The target was a CdiI immunity protein domain-containing protein from Corallococcus.

Target sequence: MSGLPPDDVLADYLAQELRPDANRAQGMLNVLASLRQGRRERWDVTGETWSLELNRARASIHSEVAIPGRSQDLPLEEFEDAIRSWLEFMELSRAH

Starting minibinder sequence: MSEEEEVERLKEELRRVILESGGRAAVVPPKNRFIIAGAFPPEETLRGLKILIEREEDEFRKRILRELYEVFREVVRELRERRQ

The two are predicted to dock like this:
Amino acid sequence: MSGLPPDDVLADYLAQELRPDANRAQGMLNVLASLRQGRRERWDVTGETWSLELNRARASIHSEVAIPGRSQDLPLEEFEDAIRSWLEFMELSRAH
Amino acid sequence: MSEEEEVERLKEELRRVILESGGRAAVVPPKNRFIIAGAFPPEETLRGLKILIEREEDEFRKRILRELYEVFREVVRELRERRQ
């Protein structure tokens, strides 16, 4: 039985970085596919609000603005699953 | 944690998220977790939740989604009543 804390970091990341832009979610899925396929060993980005460190095993999400610091680390497969689910929700929520 | 305790904690989290965001939410059920965020307006959230409930094959996860749907409706109704 999982699915509770510390997923508040993941939730905020999704809502703040991916909410308005399905293309951004799809871009992340492309990065994740490259890691899964071994075309890339890691992928790191530091934004104004959030930074993300990905390798083939793990995803690490860090707030650049929270005091005290907020972060979450999870298996890459679970991060990918969350991104796919978020994209699906955006599509279902807008569709007529 | 028992199934009933998990359901109640998710409902409390959703209520908190809705109140902090002023009526916005998203409930996203990836494998082995539920992600609750203050992202989308009520009409969009309810539409998405209804479809997710219909698609969910796991009986426990489906029950959770139904419970969260009802909490969302209740809290949004309460917020609108307070603004009158």

All structures and binding effects here were computed, not measured, and would need confirming by experiment.

The first step was M1F. With it in place, the binder was predicted to match the incumbent, the best design so far. Neither methionine nor phenylalanine at the binder's N-terminus held a steady contact with the target, so the aromatic ring apparently had nothing to add. Met1 stayed.

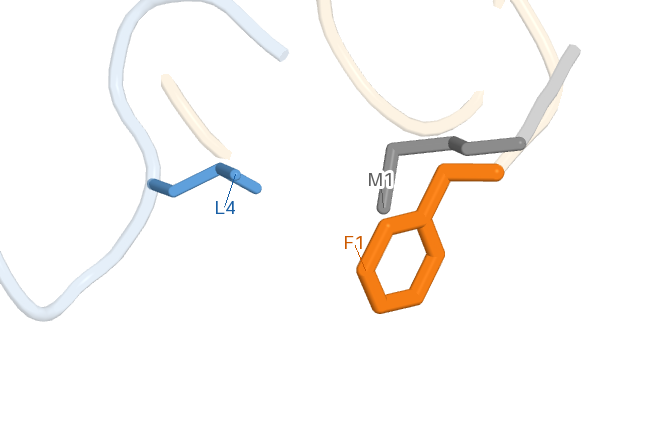
M1F near target Leu4, with the old side chain gray, the new one orange and target residues blue. In every panel, a dashed line is a polar contact in that particular model; only those that persist from model to model count as bonds in the text.

With A26F in place, the binder appeared to underperform the incumbent in the predictions. Ala26, on the binder's first strand, sat against target Trp86 and Phe89. Phenylalanine reached the same rings, but binder Val28 lost target Phe89, binder Phe40 lost target Arg19, and binder Lys31 lost its backbone hydrogen bond to target Asp81. The larger side chain probably crowded a site that a methyl group already filled. Ala26 was retained.

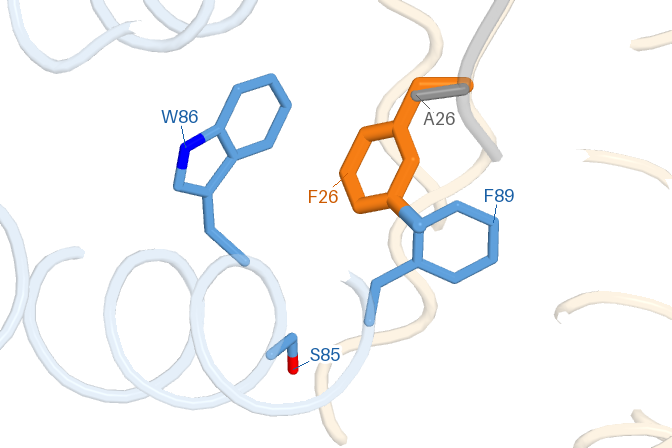
A26F with target Ser85, Trp86 and Phe89.

Flag on E44K: possible affinity gain, as predicted. Glu44, in the binder's second helix, made a backbone hydrogen bond to target Ser93. Lysine kept that bond and also rested against the serine, while binder Ala39 and Phe40 let go of target Trp86 and Arg19, respectively. The closer fit may have helped, as may removing an acid from a binder facing an acid-rich target, though no new salt bridge formed. This design became the incumbent.

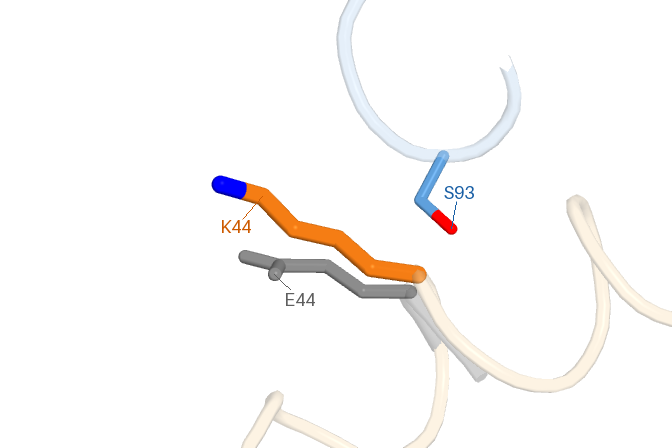
E44K with target Ser93.

With P30G in place, the binder was predicted to perform on a par with the incumbent. Pro30, in the loop after the binder's first strand, lay against target Asp81, Ala82 and Ser85. Glycine only grazed Asp81 and Ser85, but binder Lys31 settled against target Asp81 and binder Ala39 regained target Trp86. Losses and gains may have cancelled, and the change was not adopted.

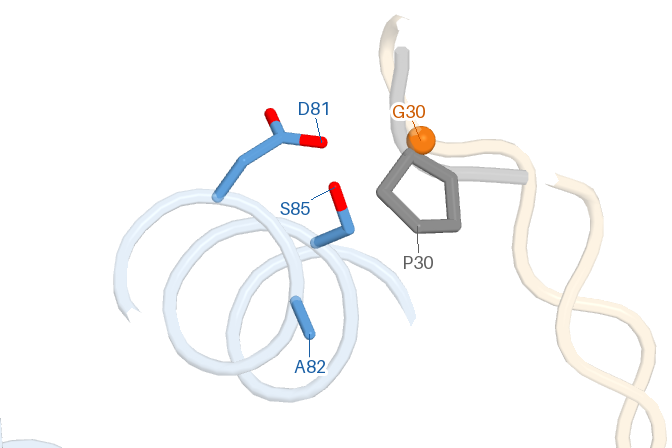
P30G with target Asp81, Ala82 and Ser85.

With L52K in place, the modelled binder appeared to fall far short of the incumbent. Leu52, in the binder's second helix, covered target Phe89 and Leu92. Lysine gave up both for a salt bridge to target Glu88. An ion pair at the surface, competing with water, was probably poor compensation for uncovering a hydrophobic patch. Leu52 stayed.

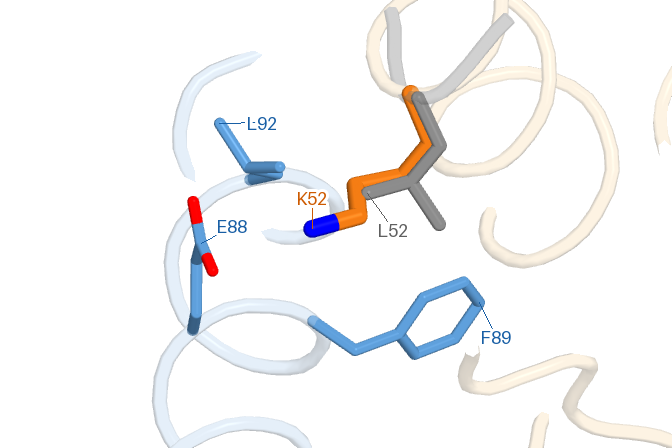
L52K with target Glu88, Phe89 and Leu92.

Flag on R33V: possible affinity loss, predicted to be large. Arg33, in the binder loop leading into the second strand, leaned on target Asp7 and formed salt bridges with both Asp7 and Glu78. With valine, the complex could no longer be modelled reliably. A short, uncharged side chain cannot span two acids, which suggested that the arginine anchored this end of the interface. It was kept.

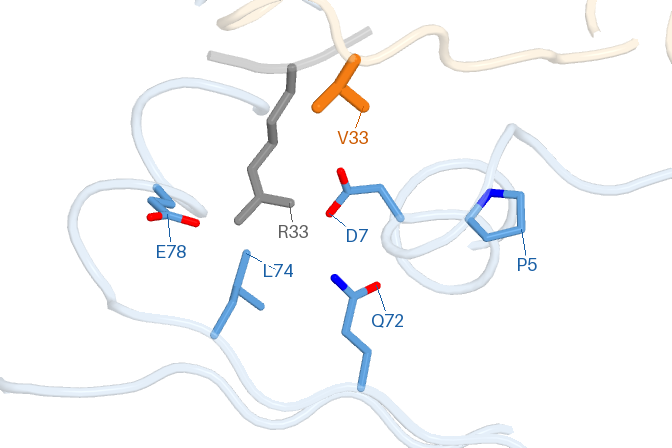
R33V with target Pro5, Asp7, Gln72, Leu74 and Glu78.

With V27W in place, the binder was predicted to underperform the incumbent by a wide margin. Val27, on the binder's first strand, had only marginal contact with target Phe89, and tryptophan had no more. Binder Val28 and Thr45 both lost that phenylalanine, although binder Ala39 picked up target Trp86. Since neighbouring side chains on a strand point in opposite directions, the indole may have pushed into the binder's own structure and distorted the binding face. The change was dropped.

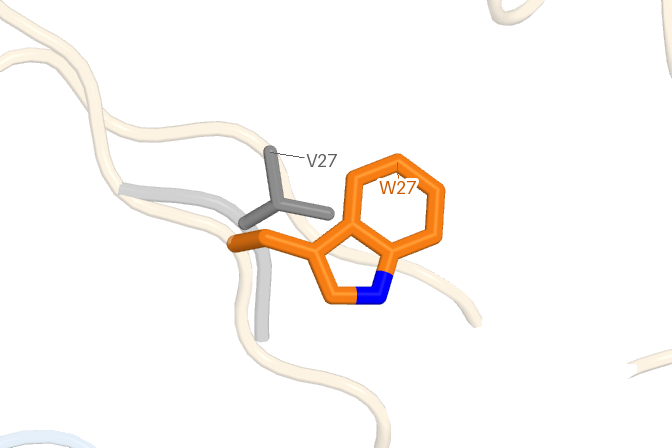
V27W, with no target residue close enough to be drawn.

With R47K in place, the binder appeared to match the incumbent's predicted binding. Arg47, in the binder's second helix, hydrogen-bonded to the backbone of target Ser93 and lay alongside His96. Lysine bonded to the backbone of target Arg94 instead. Either long, basic side chain seemed able to find a partner near the target's C-terminus, and Arg47 remained.

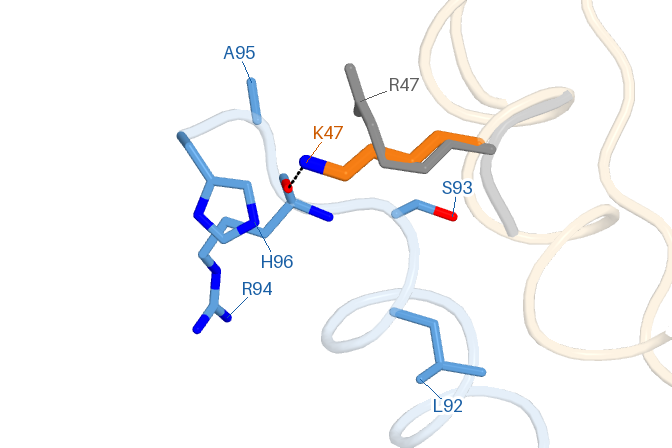
R47K with target Leu92, Ser93, Arg94, Ala95 and His96.

Flag on F40G: possible affinity loss in the computed comparison. Phe40, in the loop before the binder's second helix, nestled against target Pro20, Phe89 and Met90. Glycine made no lasting contact. Binder Lys44 and Arg47 also lost their hydrogen bonds to target Ser93, and binder Thr45 came away from target Phe89. The ring probably both covered hydrophobic surface and helped seat the following helix. Phe40 was retained.

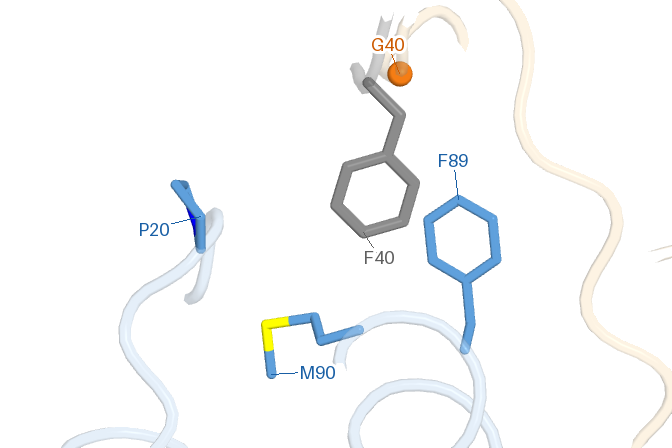
F40G with target Pro20, Phe89 and Met90.

With G48N in place, the binder was predicted to outperform the incumbent. Gly48, in the binder's second helix, only skimmed target Phe89, Leu92 and Ser93. Asparagine filled the gap against Phe89 and Leu92, and hydrogen-bonded to the backbones of Phe89 and Ser93 and to the serine's side chain. Binder Lys44 and Arg47 gave up their bonds to target Ser93, with Lys44 turning to target Met90. The amide seemed well suited to a spot offering both nonpolar surface and polar backbone groups. The change joined E44K in the new incumbent.

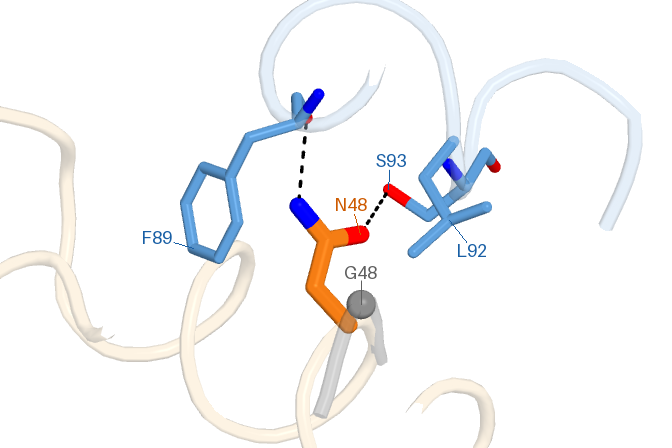
G48N with target Phe89, Leu92 and Ser93.

The next step returned to P30G. With it in place, the binder appeared to outbind the incumbent in the model. As before, glycine traded proline's contacts with target Asp81, Ala82 and Ser85 for a light brush against Asp81 and Ser85. This time binder Ala39 reached target Ala15, and binder Phe40 and Lys44 reached target Ser93. Meanwhile, binder Ala39 and Phe40 left target Trp86, and binder Ile35 left target Leu10. A more flexible loop may have let the binder settle around Asn48, which was absent in the earlier attempt, but the contacts alone did not explain the gain. Gly30 was carried forward.

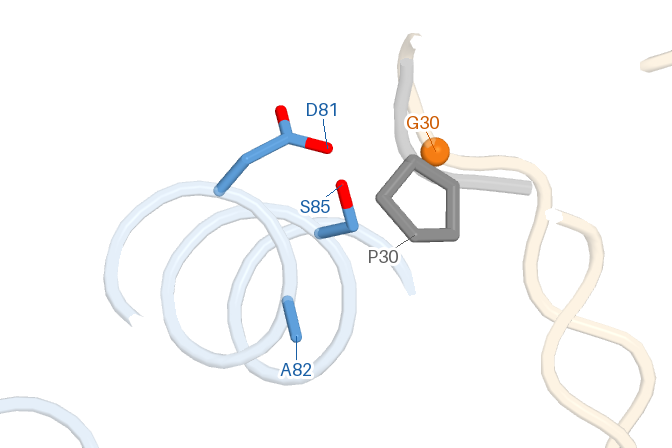
P30G with target Asp81, Ala82 and Ser85.

Flag on T45S: possible drop in predicted affinity. Thr45, in the binder's second helix, pressed against target Phe89, whereas serine, one methyl group smaller, hardly reached it. Binder Ala39 and Phe40 regained target Trp86, but binder Ala26 lost it, and Phe40 lost target Pro20 and Ser93. Binder Arg24 also came close to the like-charged target Arg19. The methyl group probably helped hold the arrangement around the target's aromatic rings, and Thr45 stayed.

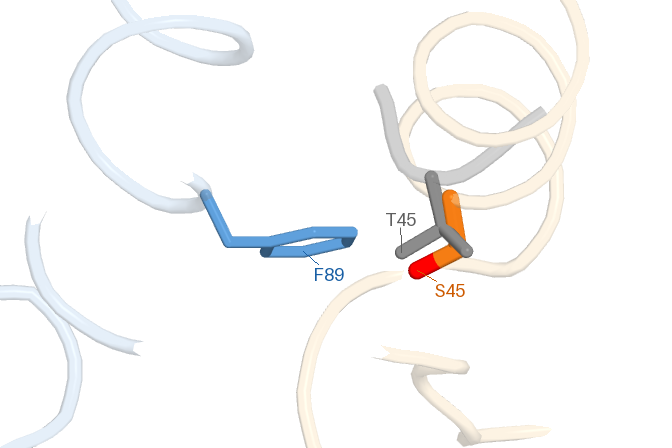
T45S with target Phe89.

With N48L in place, the binder was predicted to underperform the incumbent. Leucine touched the same target residues as asparagine, Phe89, Leu92 and Ser93, but could not make its hydrogen bonds to the target backbone. Among other shifts, binder Phe40 exchanged target Pro20 and Met90 for Trp86. Because asparagine beat both glycine and the similarly sized leucine, its polar amide probably mattered beyond simply filling space. Asn48 was kept.

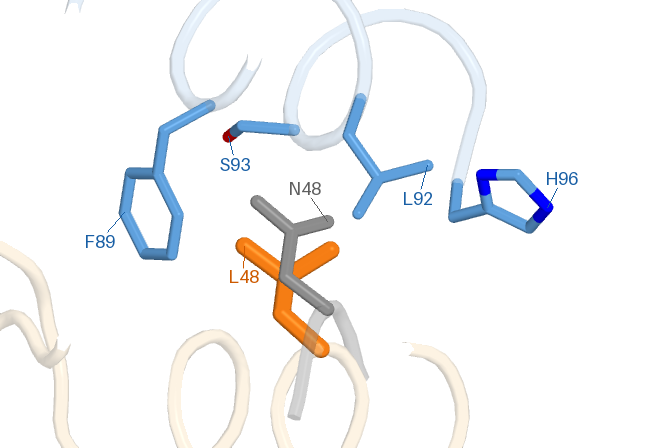
N48L with target Phe89, Leu92, Ser93 and His96.

With I35G in place, the binder appeared to trail the incumbent badly in the predictions. Ile35, on the binder's second strand, fitted against Ala11, Leu14 and Ala82, spanning two target helices. The glycine variant gave no dependable bound structure. Removing the branched side chain probably left a hydrophobic hollow empty, and glycine may also have weakened the strand. The change was discarded.

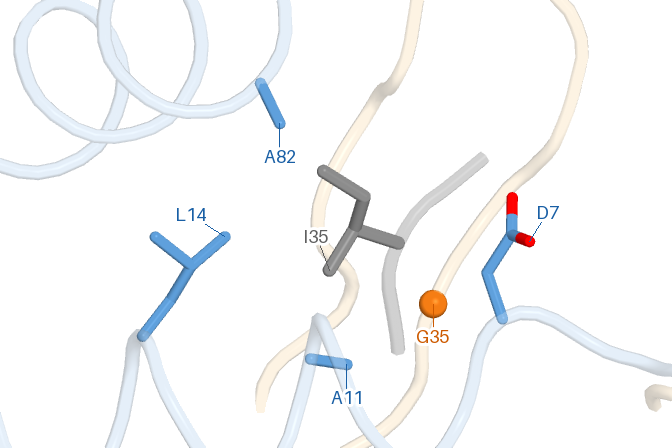
I35G with target Asp7, Ala11, Leu14 and Ala82.

Flag on F34N: possible affinity loss, and a steep one by prediction. Phe34, on the binder's second strand, had no consistent contact with the target, yet with asparagine the binder's placement became uncertain. Interface contacts did not account for this. The ring may have supported the binder's own fold, positioning its neighbours Arg33 and Ile35. Phe34 remained.

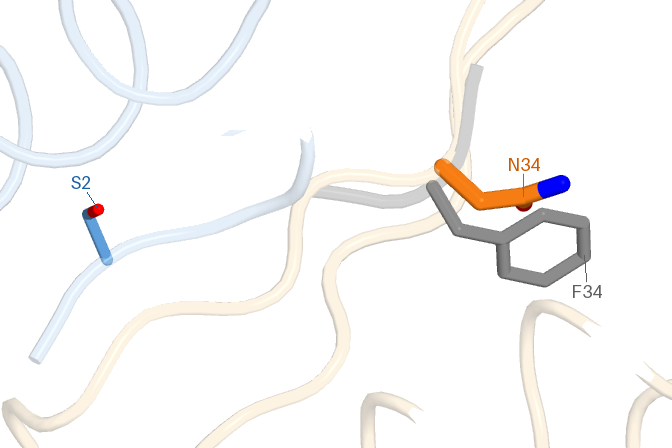
F34N near target Ser2.

With A39D in place, the binder was predicted to do worse than the incumbent. Ala39, in the loop after the binder's second strand, tucked against target Ala15 and Pro20. Aspartate held neither, and the adjacent binder Phe40 lost target Pro20, Met90 and Ser93. A charged group at this snug, nonpolar site probably pulled the loop away. Ala39 stayed.

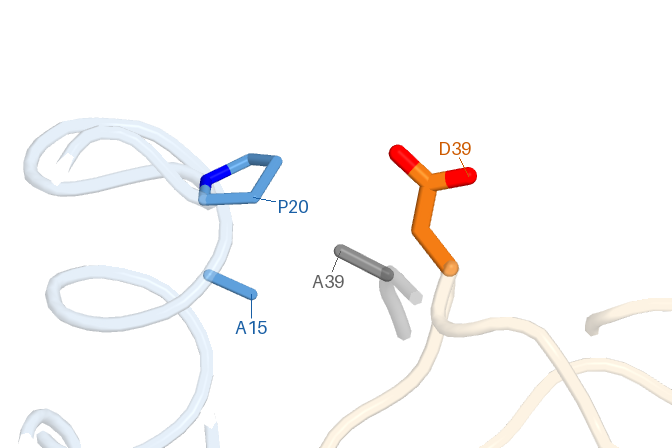
A39D with target Ala15 and Pro20.

The best design overall carried P30G+E44K+G48N and was predicted to bind far better than the starting design, with a confidently modelled interface.

Final sequence: MSEEEEVERLKEELRRVILESGGRAAVVPGKNRFIIAGAFPPEKTLRNLKILIEREEDEFRKRILRELYEVFREVVRELRERRQ

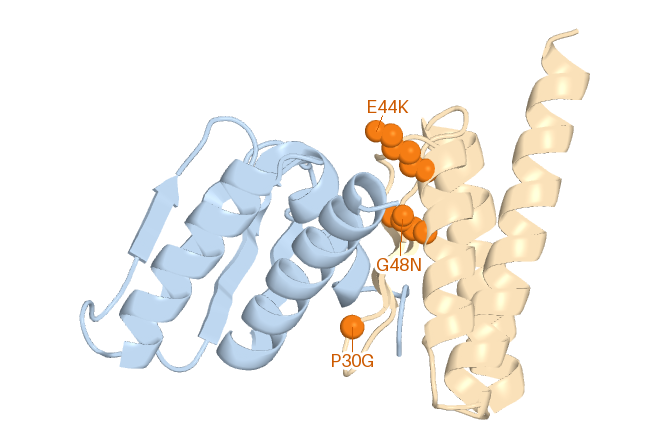
The final complex, with the target pale blue, the binder pale orange and the side chains that differ from the start shown as orange spheres.

The predictions favored a binder that covered the target's hydrophobic helical surface closely and secured it with polar contacts at both ends. Around target Trp86, Phe89, Met90 and Leu92, that meant a small residue at binder position 26, valine at 28, an aromatic ring at 40, threonine at 45 and leucine at 52. Binder Ile35 supplied a branched hydrophobe between the target's helices, and Ala39 a small nonpolar fit against target Ala15 and Pro20. At one end, binder Arg33 paired with target Asp7 and Glu78. At the other, binder Asn48 hydrogen-bonded to the backbone of target Phe89 and Ser93. Lysine was preferred to glutamate at binder position 44, either basic residue served at 47, and glycine at 30 helped only once Asn48 was present.

The predictions disfavored added bulk at binder positions 26 and 27, charge at 39 and 52, smaller side chains at 33, 35, 40 and 45, and a purely hydrophobic replacement at 48. They also favored preserving binder Val27 and Phe34, which had little or no target contact but may have held the binding face in shape.